Biochemist: The target is a CopY family transcriptional regulator from an Omnitrophica bacterium: MKKSNAPIRMDAIPADLPDAEMEVMACLWKFGRATARQINEAMGDYRPMAHGSTVTLLNRLEAKGLVKKEKGDRGKAFLYKPTRRPTPTYRHVVGKLVQRIFGGDSLALVSSLFQTKPPTNAELDDLQQLLDQLKREAKEKDK

The starting binder is a 63-residue minibinder: SPEDELYAEIAEVFYEEMRRLGASEEAIERLRRLKERMGGPAALAAVLLVYLYVEELAREASQ

Predicted complex (target, then binder):
């Protein structure tokens, strides 16, 4: 029982989040806080669904720790809010894709993409200059 | 197109992660311009490579 802590916090969004649940998360990130009705109405243009279906999705997200449910100030409808920022979701999805395709070898993915259309010498020079800038900036921040 | 929008959002995720890891806005904008010039799979490869380097730099700084 030694891994008592760190990675089990909800710092990342599961890569296998169903599309409908991801769309609910996107609405919550846009609104910050919303009722199930507000989410259902916002999604109506691209994913029409019954109000009960929206509540079901929110309950699944709450069970996963990605959404927190609060009682509304008016004592009527629950207010839902995300527990994570949107940036971790896409990173997690891309990480799972890399894992599925290349067994977690990100360099193999990069190499495969470059082989499809190799960069020109000018592009390589620009890339090298950017890497040099990033290293210099990281060294400055250590001070 | 929805696919183009998704791929653009994926790139923005990496820029945000680079920012969180301490990359300057200037460096992130240089990467964005390079991606736009390269296009296609090479652009994605460049974004991923730079992100991996930033992640490594951040990891070294925390040792």
């Amino acid at each position: 029982m030694k891994k008592s802590n760190a990675p089990i916090r909800m710092d990342a969004i599961p890569a296998d989040l169903p599309d409908a649940e991801m769309e609910v998360m996107a609405c919550l990130w846009k609104f910050g806080r919303a009722t199930a009705r507000q989410i259902n109405e916002a999604m109506g243009d691209y994913r029409p669904m019954a109000h009960g279906s929206t509540v079901t999705l929110l309950n699944r997200l709450e069970a996963k720790g990605l959404v927190k449910k609060e009682k509304g100030d008016r004592g009527k409808a629950f207010l839902y809010k995300p527990t994570r920022r949107p940036t971790p979701t896409y990173r997690h999805v891309v990480g799972k894709l890399v894992q599925r395709i290349f067994g977690g070898d990100s360099l193999a993915l990069v190499s495969s993409l470059f082989q499809t259309k190799p960069p020109t010498n000018a592009e390589l020079d620009d890339l090298q200059q950017l890497l040099d800038q990033l290293k210099r900036e990281a060294k400055e921040k250590d001070k | 197109s929805p696919e183009d929008e998704l791929y653009a959002e994926i790139a923005e995720v990496f820029y945000e992660e680079m920012r969180r890891l301490g990359a300057s806005e200037e460096a992130i904008e240089r990467l964005r311009r390079l991606k736009e010039r390269m296009g296609g799979p090479a652009a994605l490869a460049a974004v991923l490579l730079v992100y991996l380097y930033v992640e490594e730099l951040a990891r070294e700084a925390s040792q």

Where does it sit?

Structural biologist: Binder helix 1 lies against the target's Y90, R91 and V94. Helices 2 and 3 cover a largely hydrophobic, helical surface running from the target's S106 to K141. All structures and effects on binding here are computed, not measured, and may be mistaken.

Biochemist: Start with I10V/L49S. The binder's I10, in helix 1, packs against the target's V94, while L49, in helix 3, grazes V110, F114 and L127.

Structural biologist: That design scores below the start. V10 still reaches V94, but the binder's F14 no longer does, and S49 loses the light touch on L127. Both side chains shrink, which probably loosens hydrophobic packing.

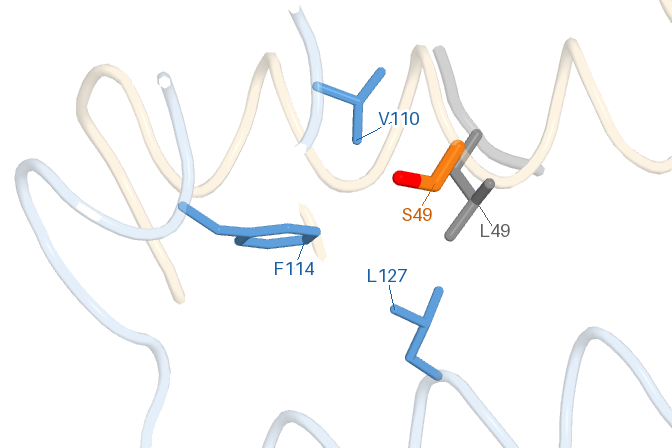
L49S near the target's V110, F114 and L127, with the old side chain gray, the new one orange and target residues blue. Each close-up shows one of several predicted models, with close polar atoms joined by dashes; the discussion ignores those that don't recur across predictions.

Biochemist: What about A45L? That helix 3 alanine sits against the target's V110, L113 and F114.

Structural biologist: It is predicted to impair binding. Leucine meets L109 and L113 instead, and the neighboring binder residues L44 and L48 lose their contacts with those same residues. There seems to be too little room for it.

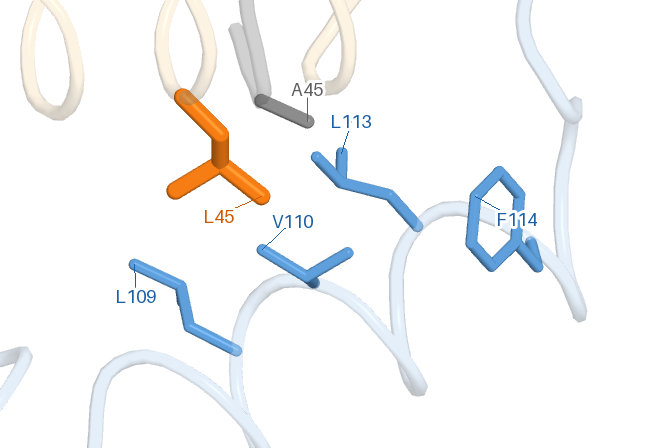
A45L with the target's L109, V110, L113 and F114.

Biochemist: And L34Y/L52S? L34 in helix 2 touches the target's L127, and L52 in helix 3 touches S106 and L107.

Structural biologist: The pair scores far below the start. Y34 adds packing on E123 and D126 and a hydrogen bond to the E123 backbone, but S52 makes no stable contact. Losing that leucine's cover may be the cost, though the tyrosine could contribute.

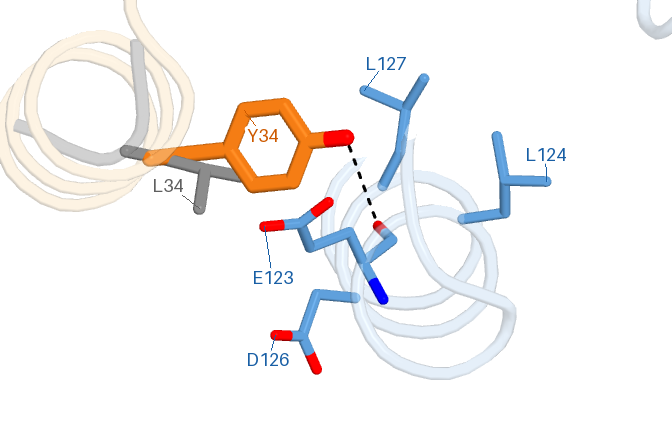
L34Y with the target's E123, L124, D126 and L127.

Biochemist: L48Q/L57M changes two helix 3 leucines. L48 lies on the target's L109 and V110, and L57 on L134, K135 and A138.

Structural biologist: Together they are predicted to be strongly deleterious. M57 keeps the same partners, whereas Q48 retains only V110. I suspect the polar amide, which is costly to bury among hydrophobic side chains.

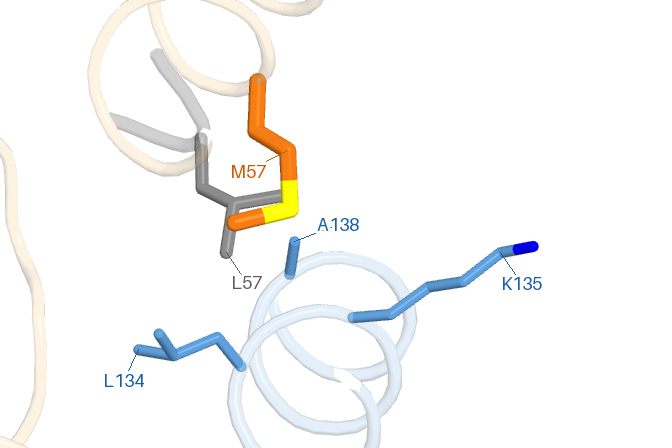
L57M with the target's L134, K135 and A138.

Biochemist: How does F14Y/A45G fare? F14 rests on the target's V94, and A45 on V110, L113 and F114.

Structural biologist: It scores above the start and becomes the current lead. Y14 packs against R91, while G45 only brushes the alanine's partners. The binder's L6 and I10 now reach Y90, and L48 reaches V94. Glycine may let the helices settle differently, and tyrosine may suit the more polar surroundings of R91, but I can't separate the two.

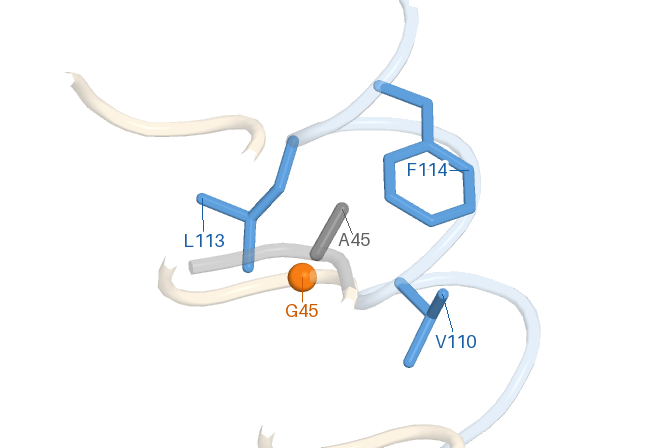
A45G with the target's V110, L113 and F114.

Biochemist: On that background, consider L34I/R37H. L34 now contacts the target's E123, D126 and L127, and R37, also in helix 2, forms a salt bridge with D126.

Structural biologist: The predicted effect is neutral, so the lead stays. I34 covers D126, L127 and L130, and H37 gives up the salt bridge to pack on E123. Either that bridge contributes little or the new packing offsets its loss.

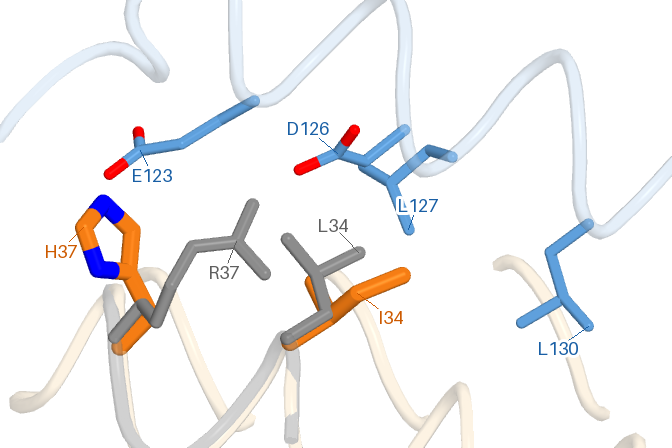
L34I/R37H with the target's E123, D126, L127 and L130.

Biochemist: What of E9D/L49E? E9 in helix 1 packs on the target's Y90 and hydrogen-bonds to it. In this lead, L49 lies against V110 and F114.

Structural biologist: They are predicted to impair binding. The shorter D9 hardly reaches Y90, and E49 loses F114 while bringing a charge into a hydrophobic patch. Either could account for it.

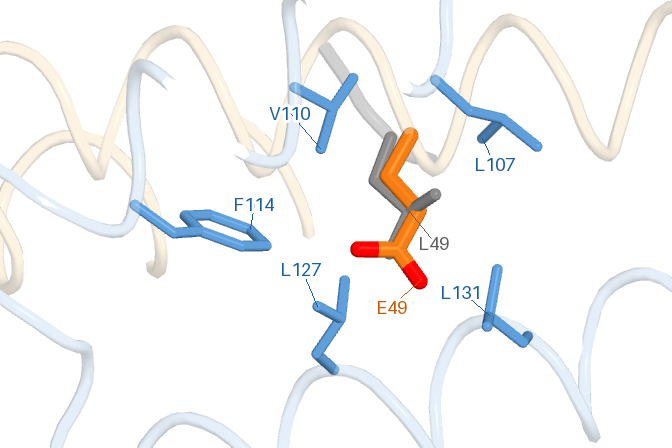
L49E with the target's L107, V110, F114, L127 and L131.

Biochemist: Then M38Q, in helix 2. The methionine touches the target's P119 and E123 and makes a backbone hydrogen bond with K117.

Structural biologist: This design falls below the current lead. Q38 keeps only E123. Glutamine is similar in length but polar, so it is probably a poorer partner for the proline ring.

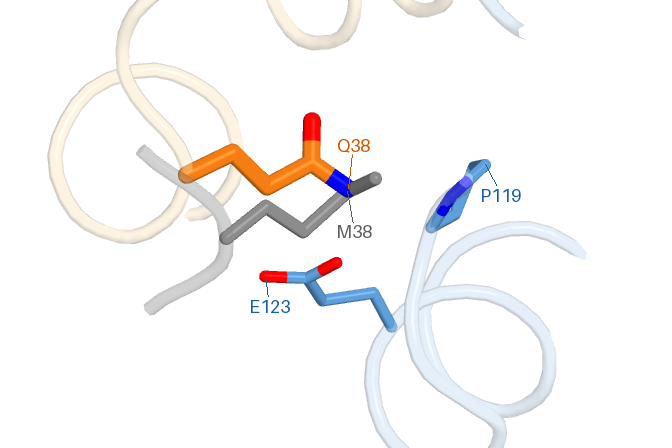
M38Q with the target's P119 and E123.

Biochemist: What happens with V13E? In the current lead, that helix 1 valine packs against the target's T87 and Y90.

Structural biologist: It is predicted to improve binding and is carried forward with F14Y/A45G. E13 packs along T89, Y90 and R91 and hydrogen-bonds to the backbone of Y90 and R91. Its carboxylate probably satisfies exposed backbone NH groups, which valine's side chain cannot do.

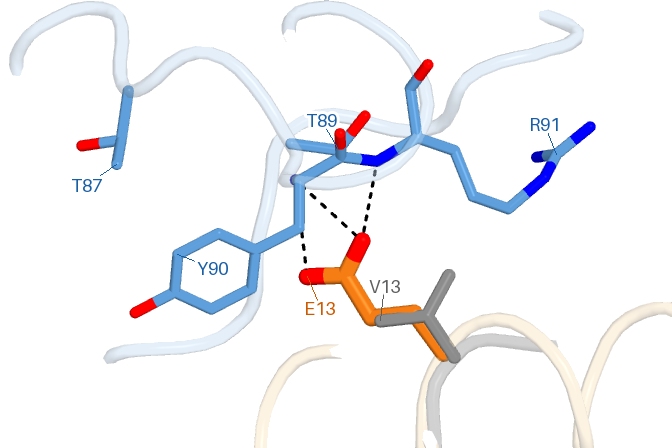
V13E with the target's T87, T89, Y90 and R91.

Biochemist: E13V/Y53H restores that valine and also changes Y53, which sits in helix 3 against the target's L131, L134 and K135.

Structural biologist: It scores far below the current lead. V13 lacks the backbone hydrogen bonds, and the smaller H53 loses K135, although it hydrogen-bonds to the L131 backbone. Valine was already predicted to be the weaker choice, and the histidine may add to the loss.

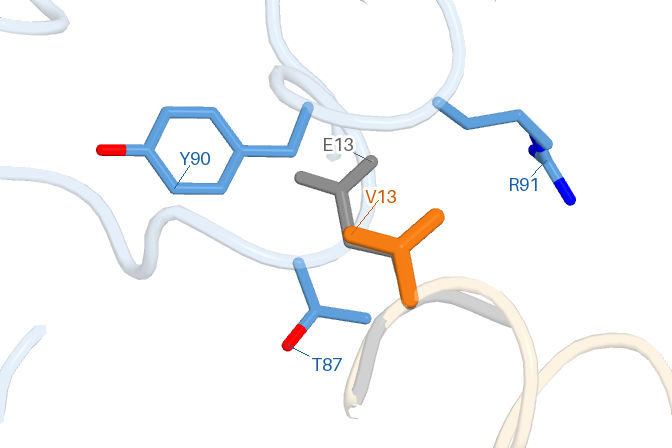
E13V with the target's T87, Y90 and R91, the old binder overlaid on the new pose.

Biochemist: How about V50T, in helix 3? The valine touches the target's L130.

Structural biologist: It scores level with the lead, which is retained. T50 contacts L131 instead. Threonine has nearly the same branched shape, which may be why its hydroxyl is tolerated.

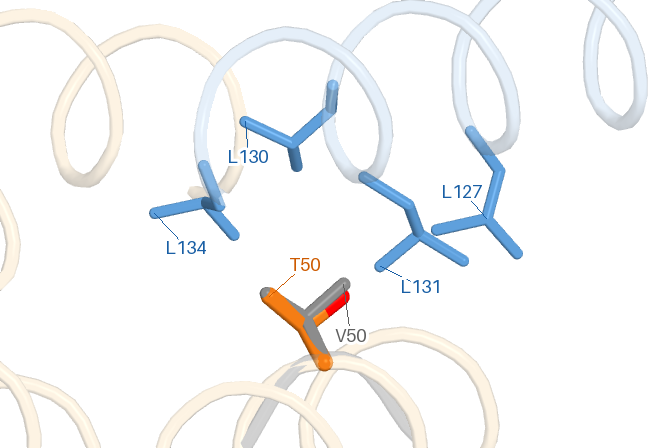
V50T with the target's L127, L130, L131 and L134.

Biochemist: And Y14L/P41A? Y14 lies against the target's R91, and P41, early in helix 3, against T116.

Structural biologist: That combination is predicted to impair binding severely. L14 has no lasting contact, A41 shifts to L113, and the binder's L6 and E9 lose Y90. The aromatic ring may help seat helix 1, though removing the proline could also alter how helix 3 starts.

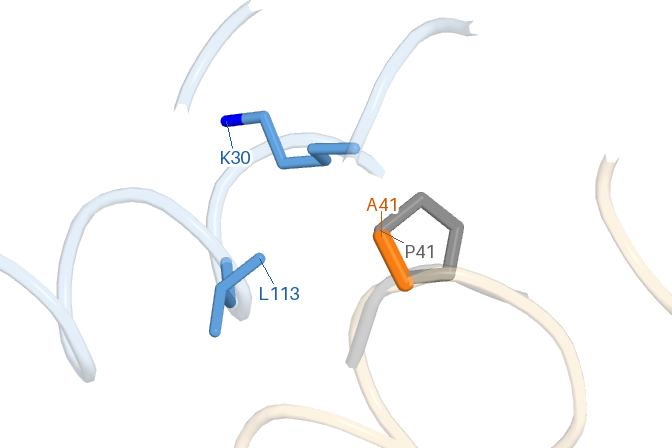
P41A with the target's K30 and L113, the old binder overlaid on the new pose.

Biochemist: Take E13W, which replaces the glutamate bonded to the backbone of the target's Y90 and R91.

Structural biologist: The prediction is strongly deleterious. W13 packs on R91 and G95 without those bonds, and the binder's E9 and Y14 lose Y90 and R91, respectively. The bulky ring cannot act as the same acceptor and seems to displace its neighbors.

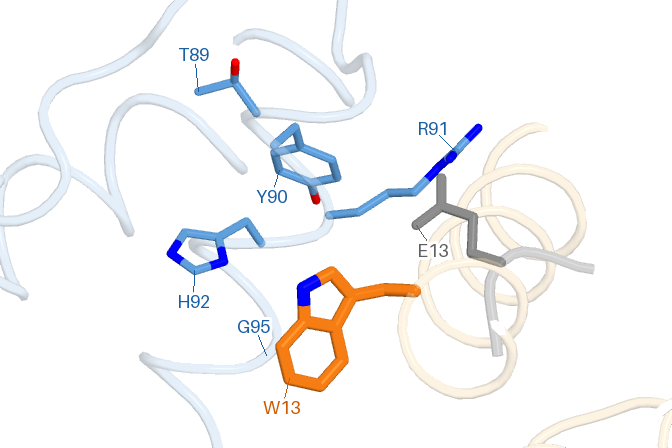
E13W with the target's T89, Y90, R91, H92 and G95.

Biochemist: What does E13Y do at that same spot beside the target's T89, Y90 and R91?

Structural biologist: It scores below the lead, though by less than tryptophan. Y13 lies against R91, H92 and G95, and the binder's E17 loses its salt bridge to R91. The hydroxyl apparently cannot stand in for the carboxylate, as the backbone bonds are absent here too.

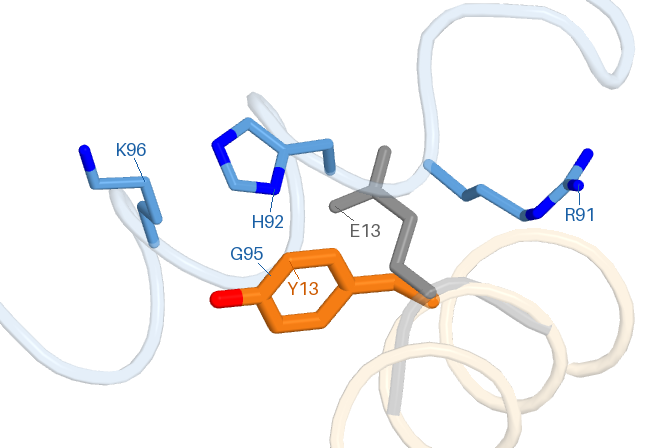
E13Y with the target's R91, H92, G95 and K96, the old binder overlaid on the new pose.

Biochemist: Now E17K/R30L. E17 in helix 1 packs and pairs with the target's R91. R30 in helix 2 packs on L130 and hydrogen-bonds to Q133.

Structural biologist: This design scores well below the current lead. K17 makes no stable contact, L30 keeps L130 but not Q133, and the binder's E9 and I10 come off Y90. A positive charge facing R91 plausibly pushes helix 1 away, though the lost Q133 bond may matter too.

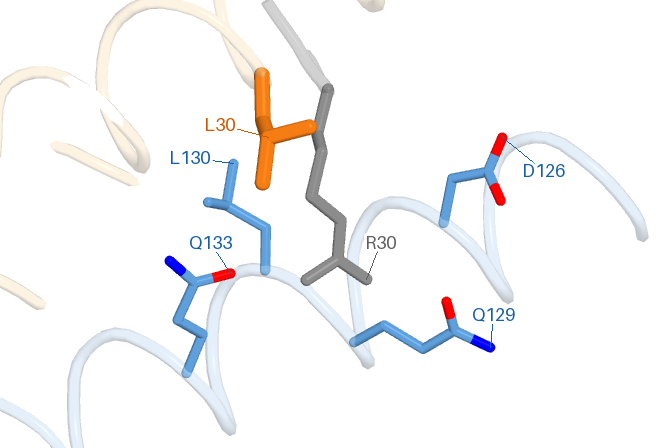
R30L with the target's D126, Q129, L130 and Q133.

Biochemist: And E13I, in place of the glutamate along the target's T89, Y90 and R91?

Structural biologist: It is predicted to be highly deleterious. I13 touches only R91, and the binder's E9 loses its hydrogen bond to Y90. Like valine and the aromatics, isoleucine leaves the backbone bonds unmade, suggesting that packing alone is not enough here.

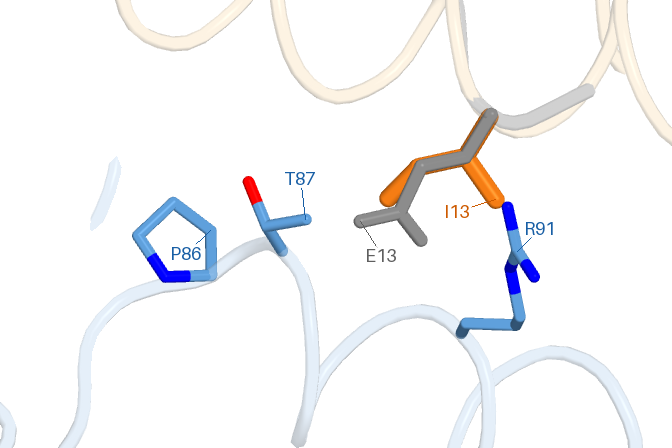
E13I with the target's P86, T87 and R91, the old binder overlaid on the new pose.

Biochemist: What about A27S? That helix 2 alanine rests on the target's L134.

Structural biologist: It is predicted to be neutral, leaving the lead unchanged. S27 keeps L134 and adds hydrogen bonds to Q133 and E137. Those may merely replace bonds to water, bringing little net gain.

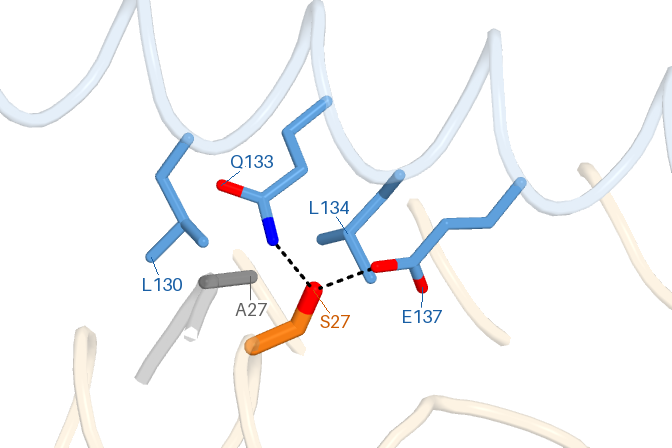
A27S with the target's L130, Q133, L134 and E137.

Biochemist: Which design comes out best overall?

Structural biologist: V13E/F14Y/A45G, which scores far above the start and has a confidently predicted interface: SPEDELYAEIAEEYYEEMRRLGASEEAIERLRRLKERMGGPAALGAVLLVYLYVEELAREASQ

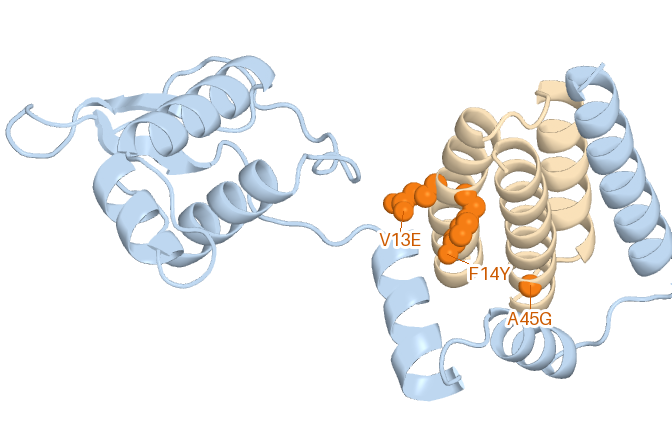
The final complex, with the target pale blue, the binder pale orange and side chains that differ from the start as orange spheres.

Biochemist: So what does this target want from a binder?

Structural biologist: On helix 1, the predictions most clearly favor glutamate at 13, bonded to the backbone of the target's Y90 and R91, over aliphatic or aromatic side chains. Paired mutations also point to keeping E9 by Y90, and Y14 and an acidic residue at 17 by R91.

On helix 3, they favor a small residue at 45. With less certainty, they favor leucines at 48, 49 and 52 for the patch from the target's L107 to F114, and Y53 against L131 and L134. On helix 2, methionine at 38 is preferred to glutamine beside the target's P119, while A27S and L34I/R37H are tolerated, as is V50T in helix 3.

The predictions argue against bulk at 45 and, more tentatively, against positive charge facing R91 and polar replacements for the leucines at 48, 49 and 52.